# Editing a nanobody against a Vibrio DUF2004 protein

The target is a DUF2004 domain-containing protein from Vibrio: MKSVIDETFGEMTYKYAWQKHANAFLWGNEYQLRISASDLDEEGISRMQRQTYQQYWSNLDGILVDNEVMLLKYLRDNLGAAIDDSTKVDSLLVPTTFLIQQTGDWGILFDSVLEAEHGVVLYFENNTFKVGLQGDFL

The starting nanobody, numbered sequentially along its chain, is: QVQLQESGGGLVQAGGSLRLSCVASGRLSSGFWSVWFRQAPGKERKFVAAIRGEEIIYAESVKGRFTISRDNAKNTVHLQMNSLKPEDTAVYYCHSVNVFIREGYWGKGTQVTVSS

Predicted structure:
Amino acid sequence: MKSVIDETFGEMTYKYAWQKHANAFLWGNEYQLRISASDLDEEGISRMQRQTYQQYWSNLDGILVDNEVMLLKYLRDNLGAAIDDSTKVDSLLVPTTFLIQQTGDWGILFDSVLEAEHGVVLYFENNTFKVGLQGDFL
Amino acid sequence: QVQLQESGGGLVQAGGSLRLSCVASGRLSSGFWSVWFRQAPGKERKFVAAIRGEEIIYAESVKGRFTISRDNAKNTVHLQMNSLKPEDTAVYYCHSVNVFIREGYWGKGTQVTVSS
């Protein structure tokens, strides 16, 4: 098992990607998230990945709040849940992973009671936020 | 470790009713959802309804026609299906899951067939 101490991420271990765990406070709850930096070419953690982590990690709660309508719309329109104004997104989605591609594109992965086989992802790609199943981003 | 067994499926005419049951072989903590999914031939498995304590979620396609309920004393979850339509035809699966700790169990499924 490989390990490095990265100047930005700190200690990371390699298992299919560079990974560590950290706690985040999201939607009024504390979650232990996996922070994952992809490394398909085995060139190590990229400068873009470090910049993305520095820019977004501490603001994930704000990003989730700002995109809550888009997340609920996806759950309604694509997963078929009956959603109304009283529906709380944190009852339906459990954040698990902050994933950063070598390019700096990134996403937050979720488990959901509504989707047994595929995770949900909120991802940032081409300067826009999108919601989909994890295979749409990976 | 925990085994789930569905029952109550069968053949019914459109407009009819069925009541599905799912019995668990062991106790599950209050953090577990009890969920029904269904899968039509050649289709992906789709969410139908879920219950955890007093929290209940329905798929839009069944809201108002289906009612999920739980009998904690019997470790049993029910799905009352009214006003059945041919598009409700599927294998119905019981699923117990705690997404927070990533622990889950599946039943083997029960066939529901709605004829026109």

All structures and binding changes here are computed predictions, not laboratory measurements.

## CDR1 and CDR2 near target L92 and V113

Does the I57T candidate bind better or worse than the starting design?

Far worse, by prediction. Binder I57 in CDR2 rests against target L92, whereas threonine yields no reliable bound structure. Its hydroxyl may be unwelcome beside a greasy leucine. The start remains the working design.

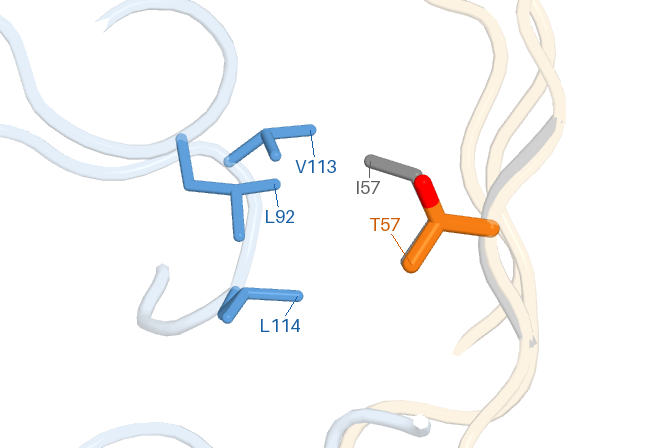
I57T overlaid on the earlier pose near target L92, V113 and L114, with the old side chain gray, the new one orange and target residues blue. Dashes in these pictures mark polar contacts in a single prediction; the text follows the consensus of the predictions, so the two can differ.

Does the W33A candidate gain or lose affinity?

Neither, in the model, so the edit is not kept. Binder W33 in CDR1 lies against target V113. With alanine the nanobody shifts: its A33, A50 and R52 meet target L40, and its F37 meets target E42. These contacts may offset the missing ring.

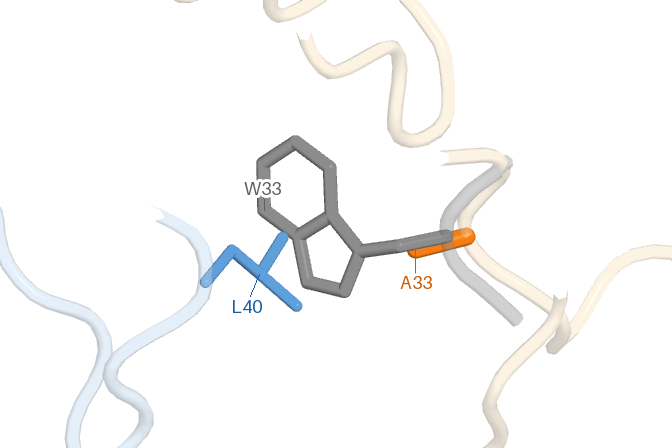
W33A near target L40, with the old binder overlaid on the new pose.

What affinity change is expected for I57V?

An increase, making this candidate the working design. Where isoleucine leans on target L92, valine only grazes target A81, I83, L92 and L114, while binder E44 gains a hydrogen bond to target H118. Valine and threonine have similar shapes, so their opposite results suggest that this site prefers nonpolar chemistry.

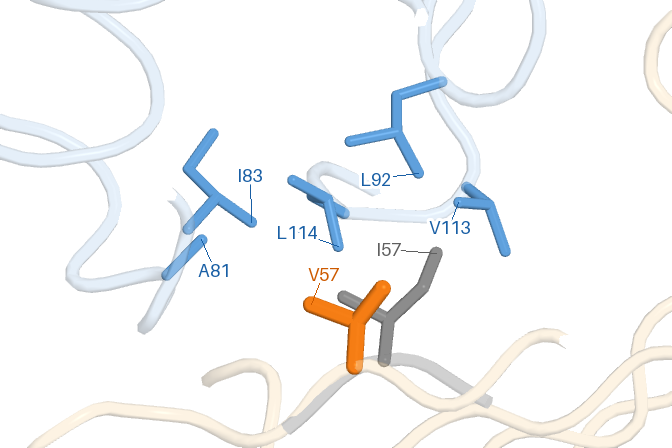
I57V among target A81, I83, L92, V113 and L114.

Does a candidate combining W33H and V57Y bind better or worse than the working design?

Predicted binding drops sharply, and both edits are discarded. Binder W33 sits against target L92 and V113, with binder V57 also near L92, but the candidate has no dependable placement. Histidine may offer too little nonpolar surface, or tyrosine may crowd the site; the pair cannot separate these causes.

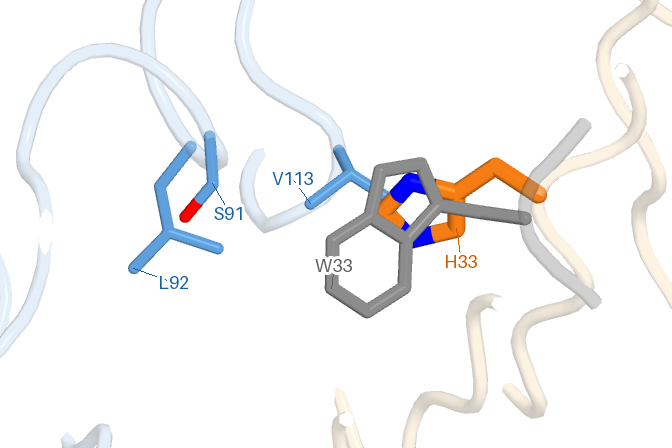
W33H overlaid on the earlier pose near target S91, L92 and V113.

## CDR3 and CDR1 around target V113

Does V99L gain or lose affinity?

It gains a great deal of predicted affinity and joins the working design. In CDR3, binder V99 contacts target V94, while leucine also reaches target D111, S112 and V113, probably filling the space better. Binder V35 now meets target V113 too, and binder R102 no longer sits near the like charge of target R34.

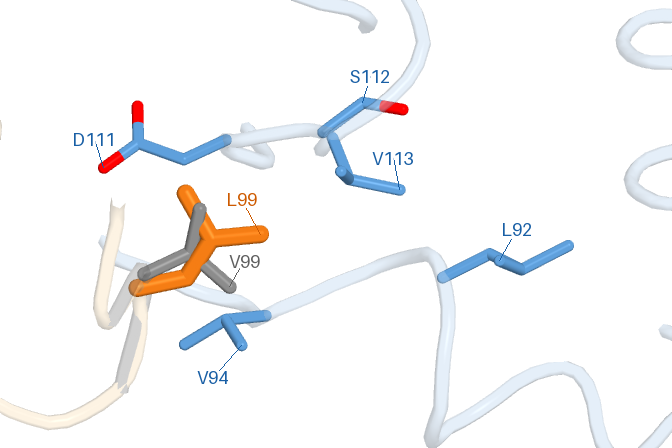
V99L among target L92, V94, D111, S112 and V113.

What is the expected affinity change for V35F?

A large decrease, so valine stays. Binder V35 in CDR1 already nestles against target V113, and with phenylalanine no convincing complex emerges. The ring likely needs more room than is available.

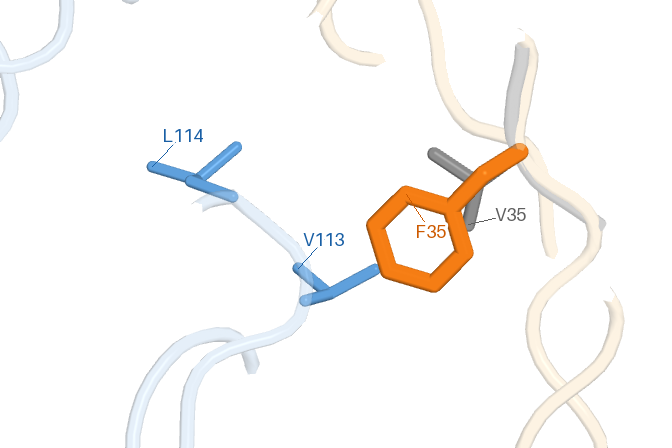
V35F overlaid on the earlier pose near target V113 and L114.

Is binding better or worse with V97L?

Worse; modelled binding falls and the edit is dropped. Binder V97 in CDR3 just brushes target V113, whereas leucine presses against it. The added contact does not explain the loss, though crowding is possible.

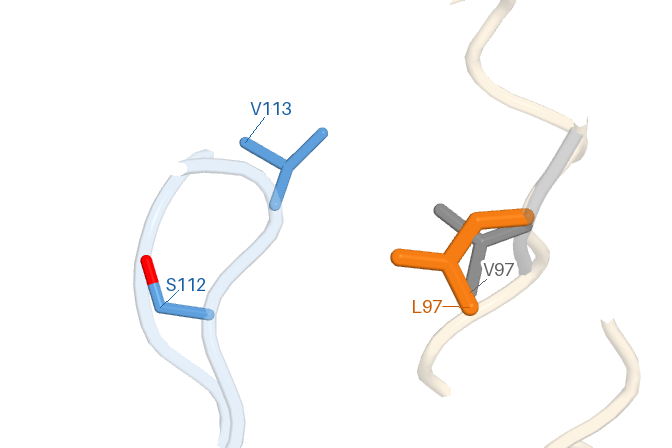
V97L beside target S112 and V113.

## CDR2 beside target S91 and L114

Does the E55H candidate lose or gain affinity?

It is predicted to lose heavily, so glutamate stays. Binder E55 hydrogen-bonds to target S91, while histidine leaves the binding arrangement uncertain. A flexible carboxylate accepts hydrogen bonds well, and a shorter, stiffer side chain may not reproduce that geometry.

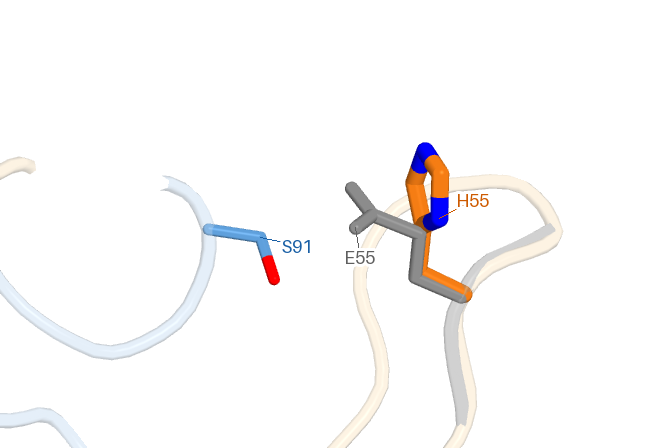
E55H overlaid on the earlier pose beside target S91.

How is affinity expected to change with A50I?

Hardly at all, and alanine is retained. Binder A50 lightly touches target V113, while isoleucine settles against both V113 and L114. Binder W33 trades target L92 for V94, binder F47 gains target G80 and A81, and binder V35 loses target V113. These gains and losses may cancel.

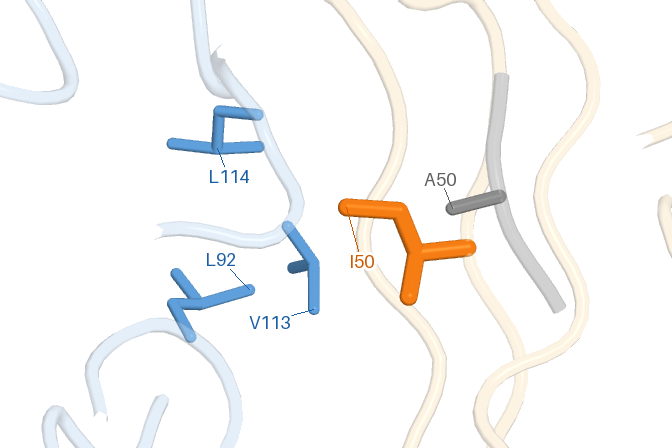
A50I near target L92, V113 and L114.

## The surface around target D111 and V113

Does the R102G candidate bind better or worse?

Much worse in the prediction, so it is set aside. Binder R102 in CDR3 now only skims target D111, its salt-bridge partner in the starting design. With glycine the nanobody moves, and position 102 grazes target K15, Y16 and R34. Binder W33 loses target S91 and L92, and binder L99 loses target V113. Arginine may help orient the loop, which glycine could loosen.

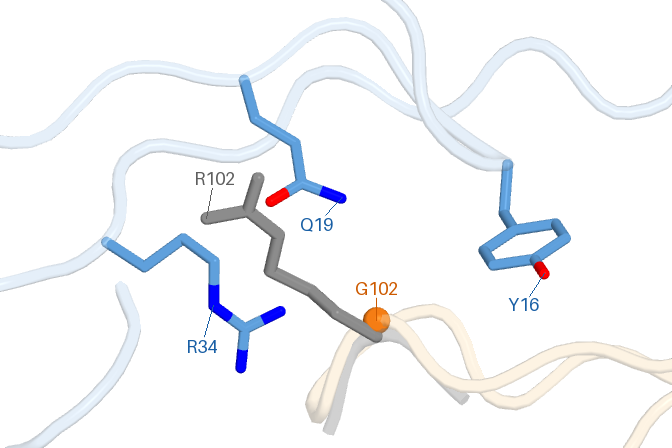
R102G near target Y16, Q19 and R34, with the old binder overlaid on the new pose.

Do E55Q and L99I together gain or lose affinity?

They lose substantial computed affinity, and neither is kept. Binder Q55 stays near target S91 but lacks glutamate's hydrogen bond. Binder I99 keeps target V94 and V113 and adds L93, but gives up D111 and S112. Binder V35 also loses target V113, and binder R102 again approaches the positive target R34. The lost charge, the altered branching or both could be responsible.

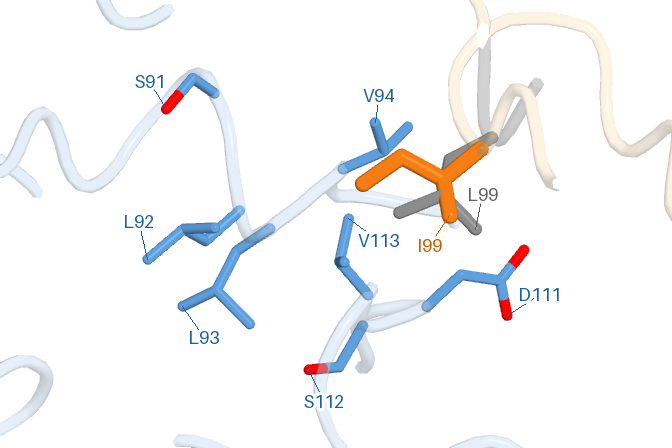
L99I among target S91, L92, L93, V94, D111, S112 and V113.

What change in affinity is expected from V35Y?

A steep decrease, leaving the working design unchanged. Valine's contact with target V113 gives way to a complex that cannot be placed reliably. Phenylalanine fares similarly here, which points to ring bulk more than to tyrosine's hydroxyl.

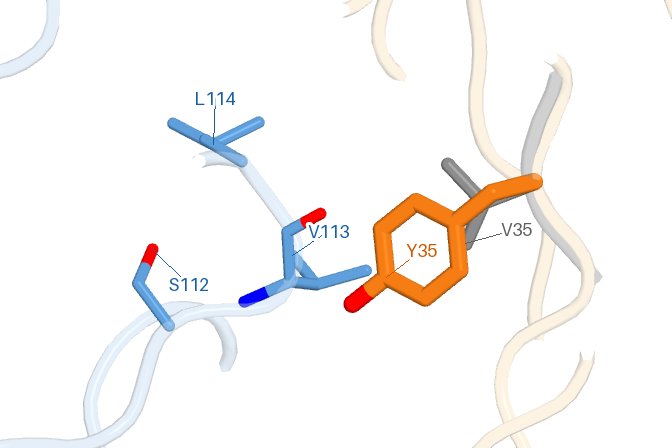
V35Y overlaid on the earlier pose near target S112, V113 and L114.

Does the R102H candidate bind the target better or worse than the working design?

Predicted binding is far worse, so arginine remains. Its faint contact with target D111 hardly explains why histidine gives no trustworthy pose. Together with the glycine result, this suggests that arginine's reach or positive charge matters near that acidic residue.

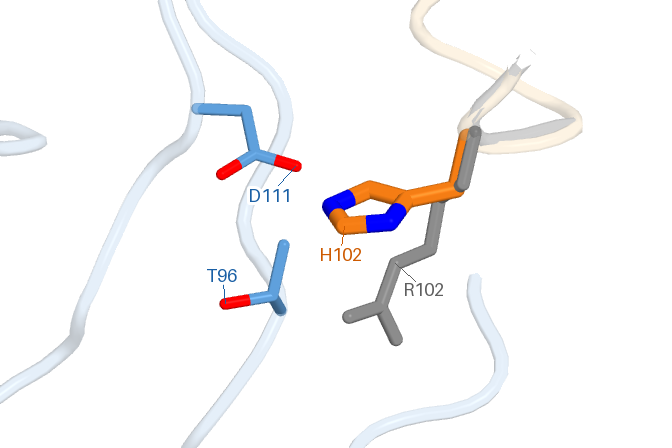
R102H overlaid on the earlier pose near target T96 and D111.

## The patch at target Y31

Does the candidate with Y58H and F100W gain or lose affinity?

It loses considerably in the model and is rejected. Binder position 58 in CDR2 keeps its main-chain hydrogen bond with target A82, and position 100 in CDR3 still lies against target Y31. These unchanged contacts do not explain the drop, and neither edit can be singled out.

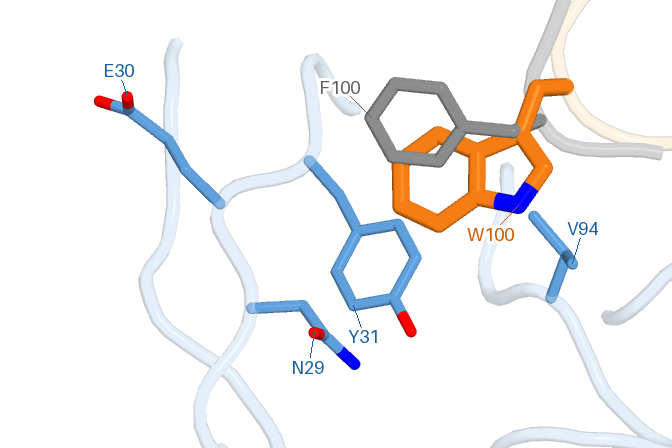
F100W near target N29, E30, Y31 and V94.

What affinity change is expected for F100R with G104D?

An increase, and both edits are carried forward. Binder R100 preserves phenylalanine's contact with target Y31, adds target V94 and hydrogen-bonds to the backbone of target E30. Binder position 104, also in CDR3, has no consistent target contact before or after. Elsewhere, binder V57 gains target L92, while binder V35 and F37 lose target V113 and A116, respectively. Arginine's nonpolar stem and polar tip plausibly suit this patch, but neither edit is tested alone.

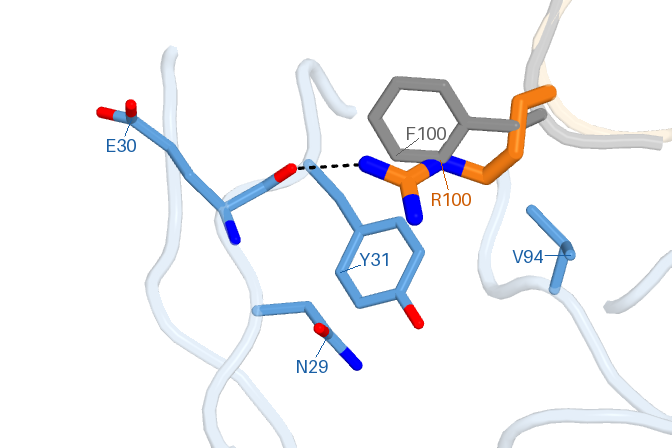
F100R near target N29, E30, Y31 and V94.

## The whole interface

The best design carries I57V, V99L, F100R and G104D. Its interface is modelled with confidence, and it is predicted to bind far better than the start.

Its sequence is: QVQLQESGGGLVQAGGSLRLSCVASGRLSSGFWSVWFRQAPGKERKFVAAIRGEEIVYAESVKGRFTISRDNAKNTVHLQMNSLKPEDTAVYYCHSVNLRIREDYWGKGTQVTVSS

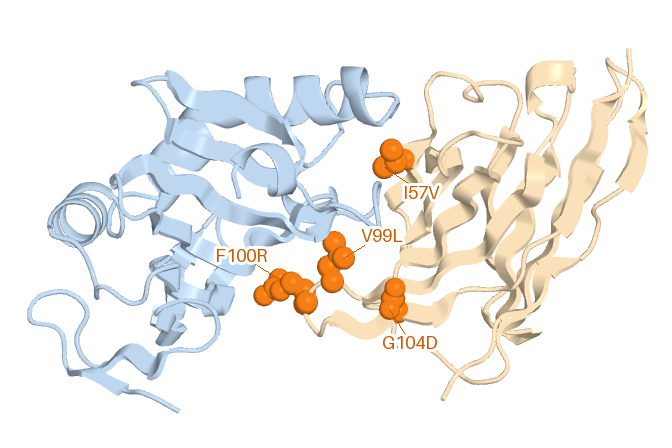
The final complex, with the target pale blue, the binder pale orange and side chains that differ from the start as orange spheres.

The predictions favor well-sized nonpolar side chains over target L92, V94, V113 and L114: a compact valine at binder position 57 and a longer leucine at 99. Binder W33, F37, F47 and W106 add aromatic cover, although alanine at 33 is tolerated in a shifted pose.

Around this patch, they favor binder E55 for its hydrogen bond to target S91, arginine at binder position 102, and binder R100, paired with D104, to reach target E30 and Y31. Binder Y58 and E60 supply backbone hydrogen bonds to target A82 and G80.

On the binder, the predictions argue against aromatic rings at 35, threonine at 57, histidine at 55, and glycine or histidine at 102. Extra bulk against target V113 is no sure gain either: it is predicted to help from binder position 99, change little from 50 and hurt from 97.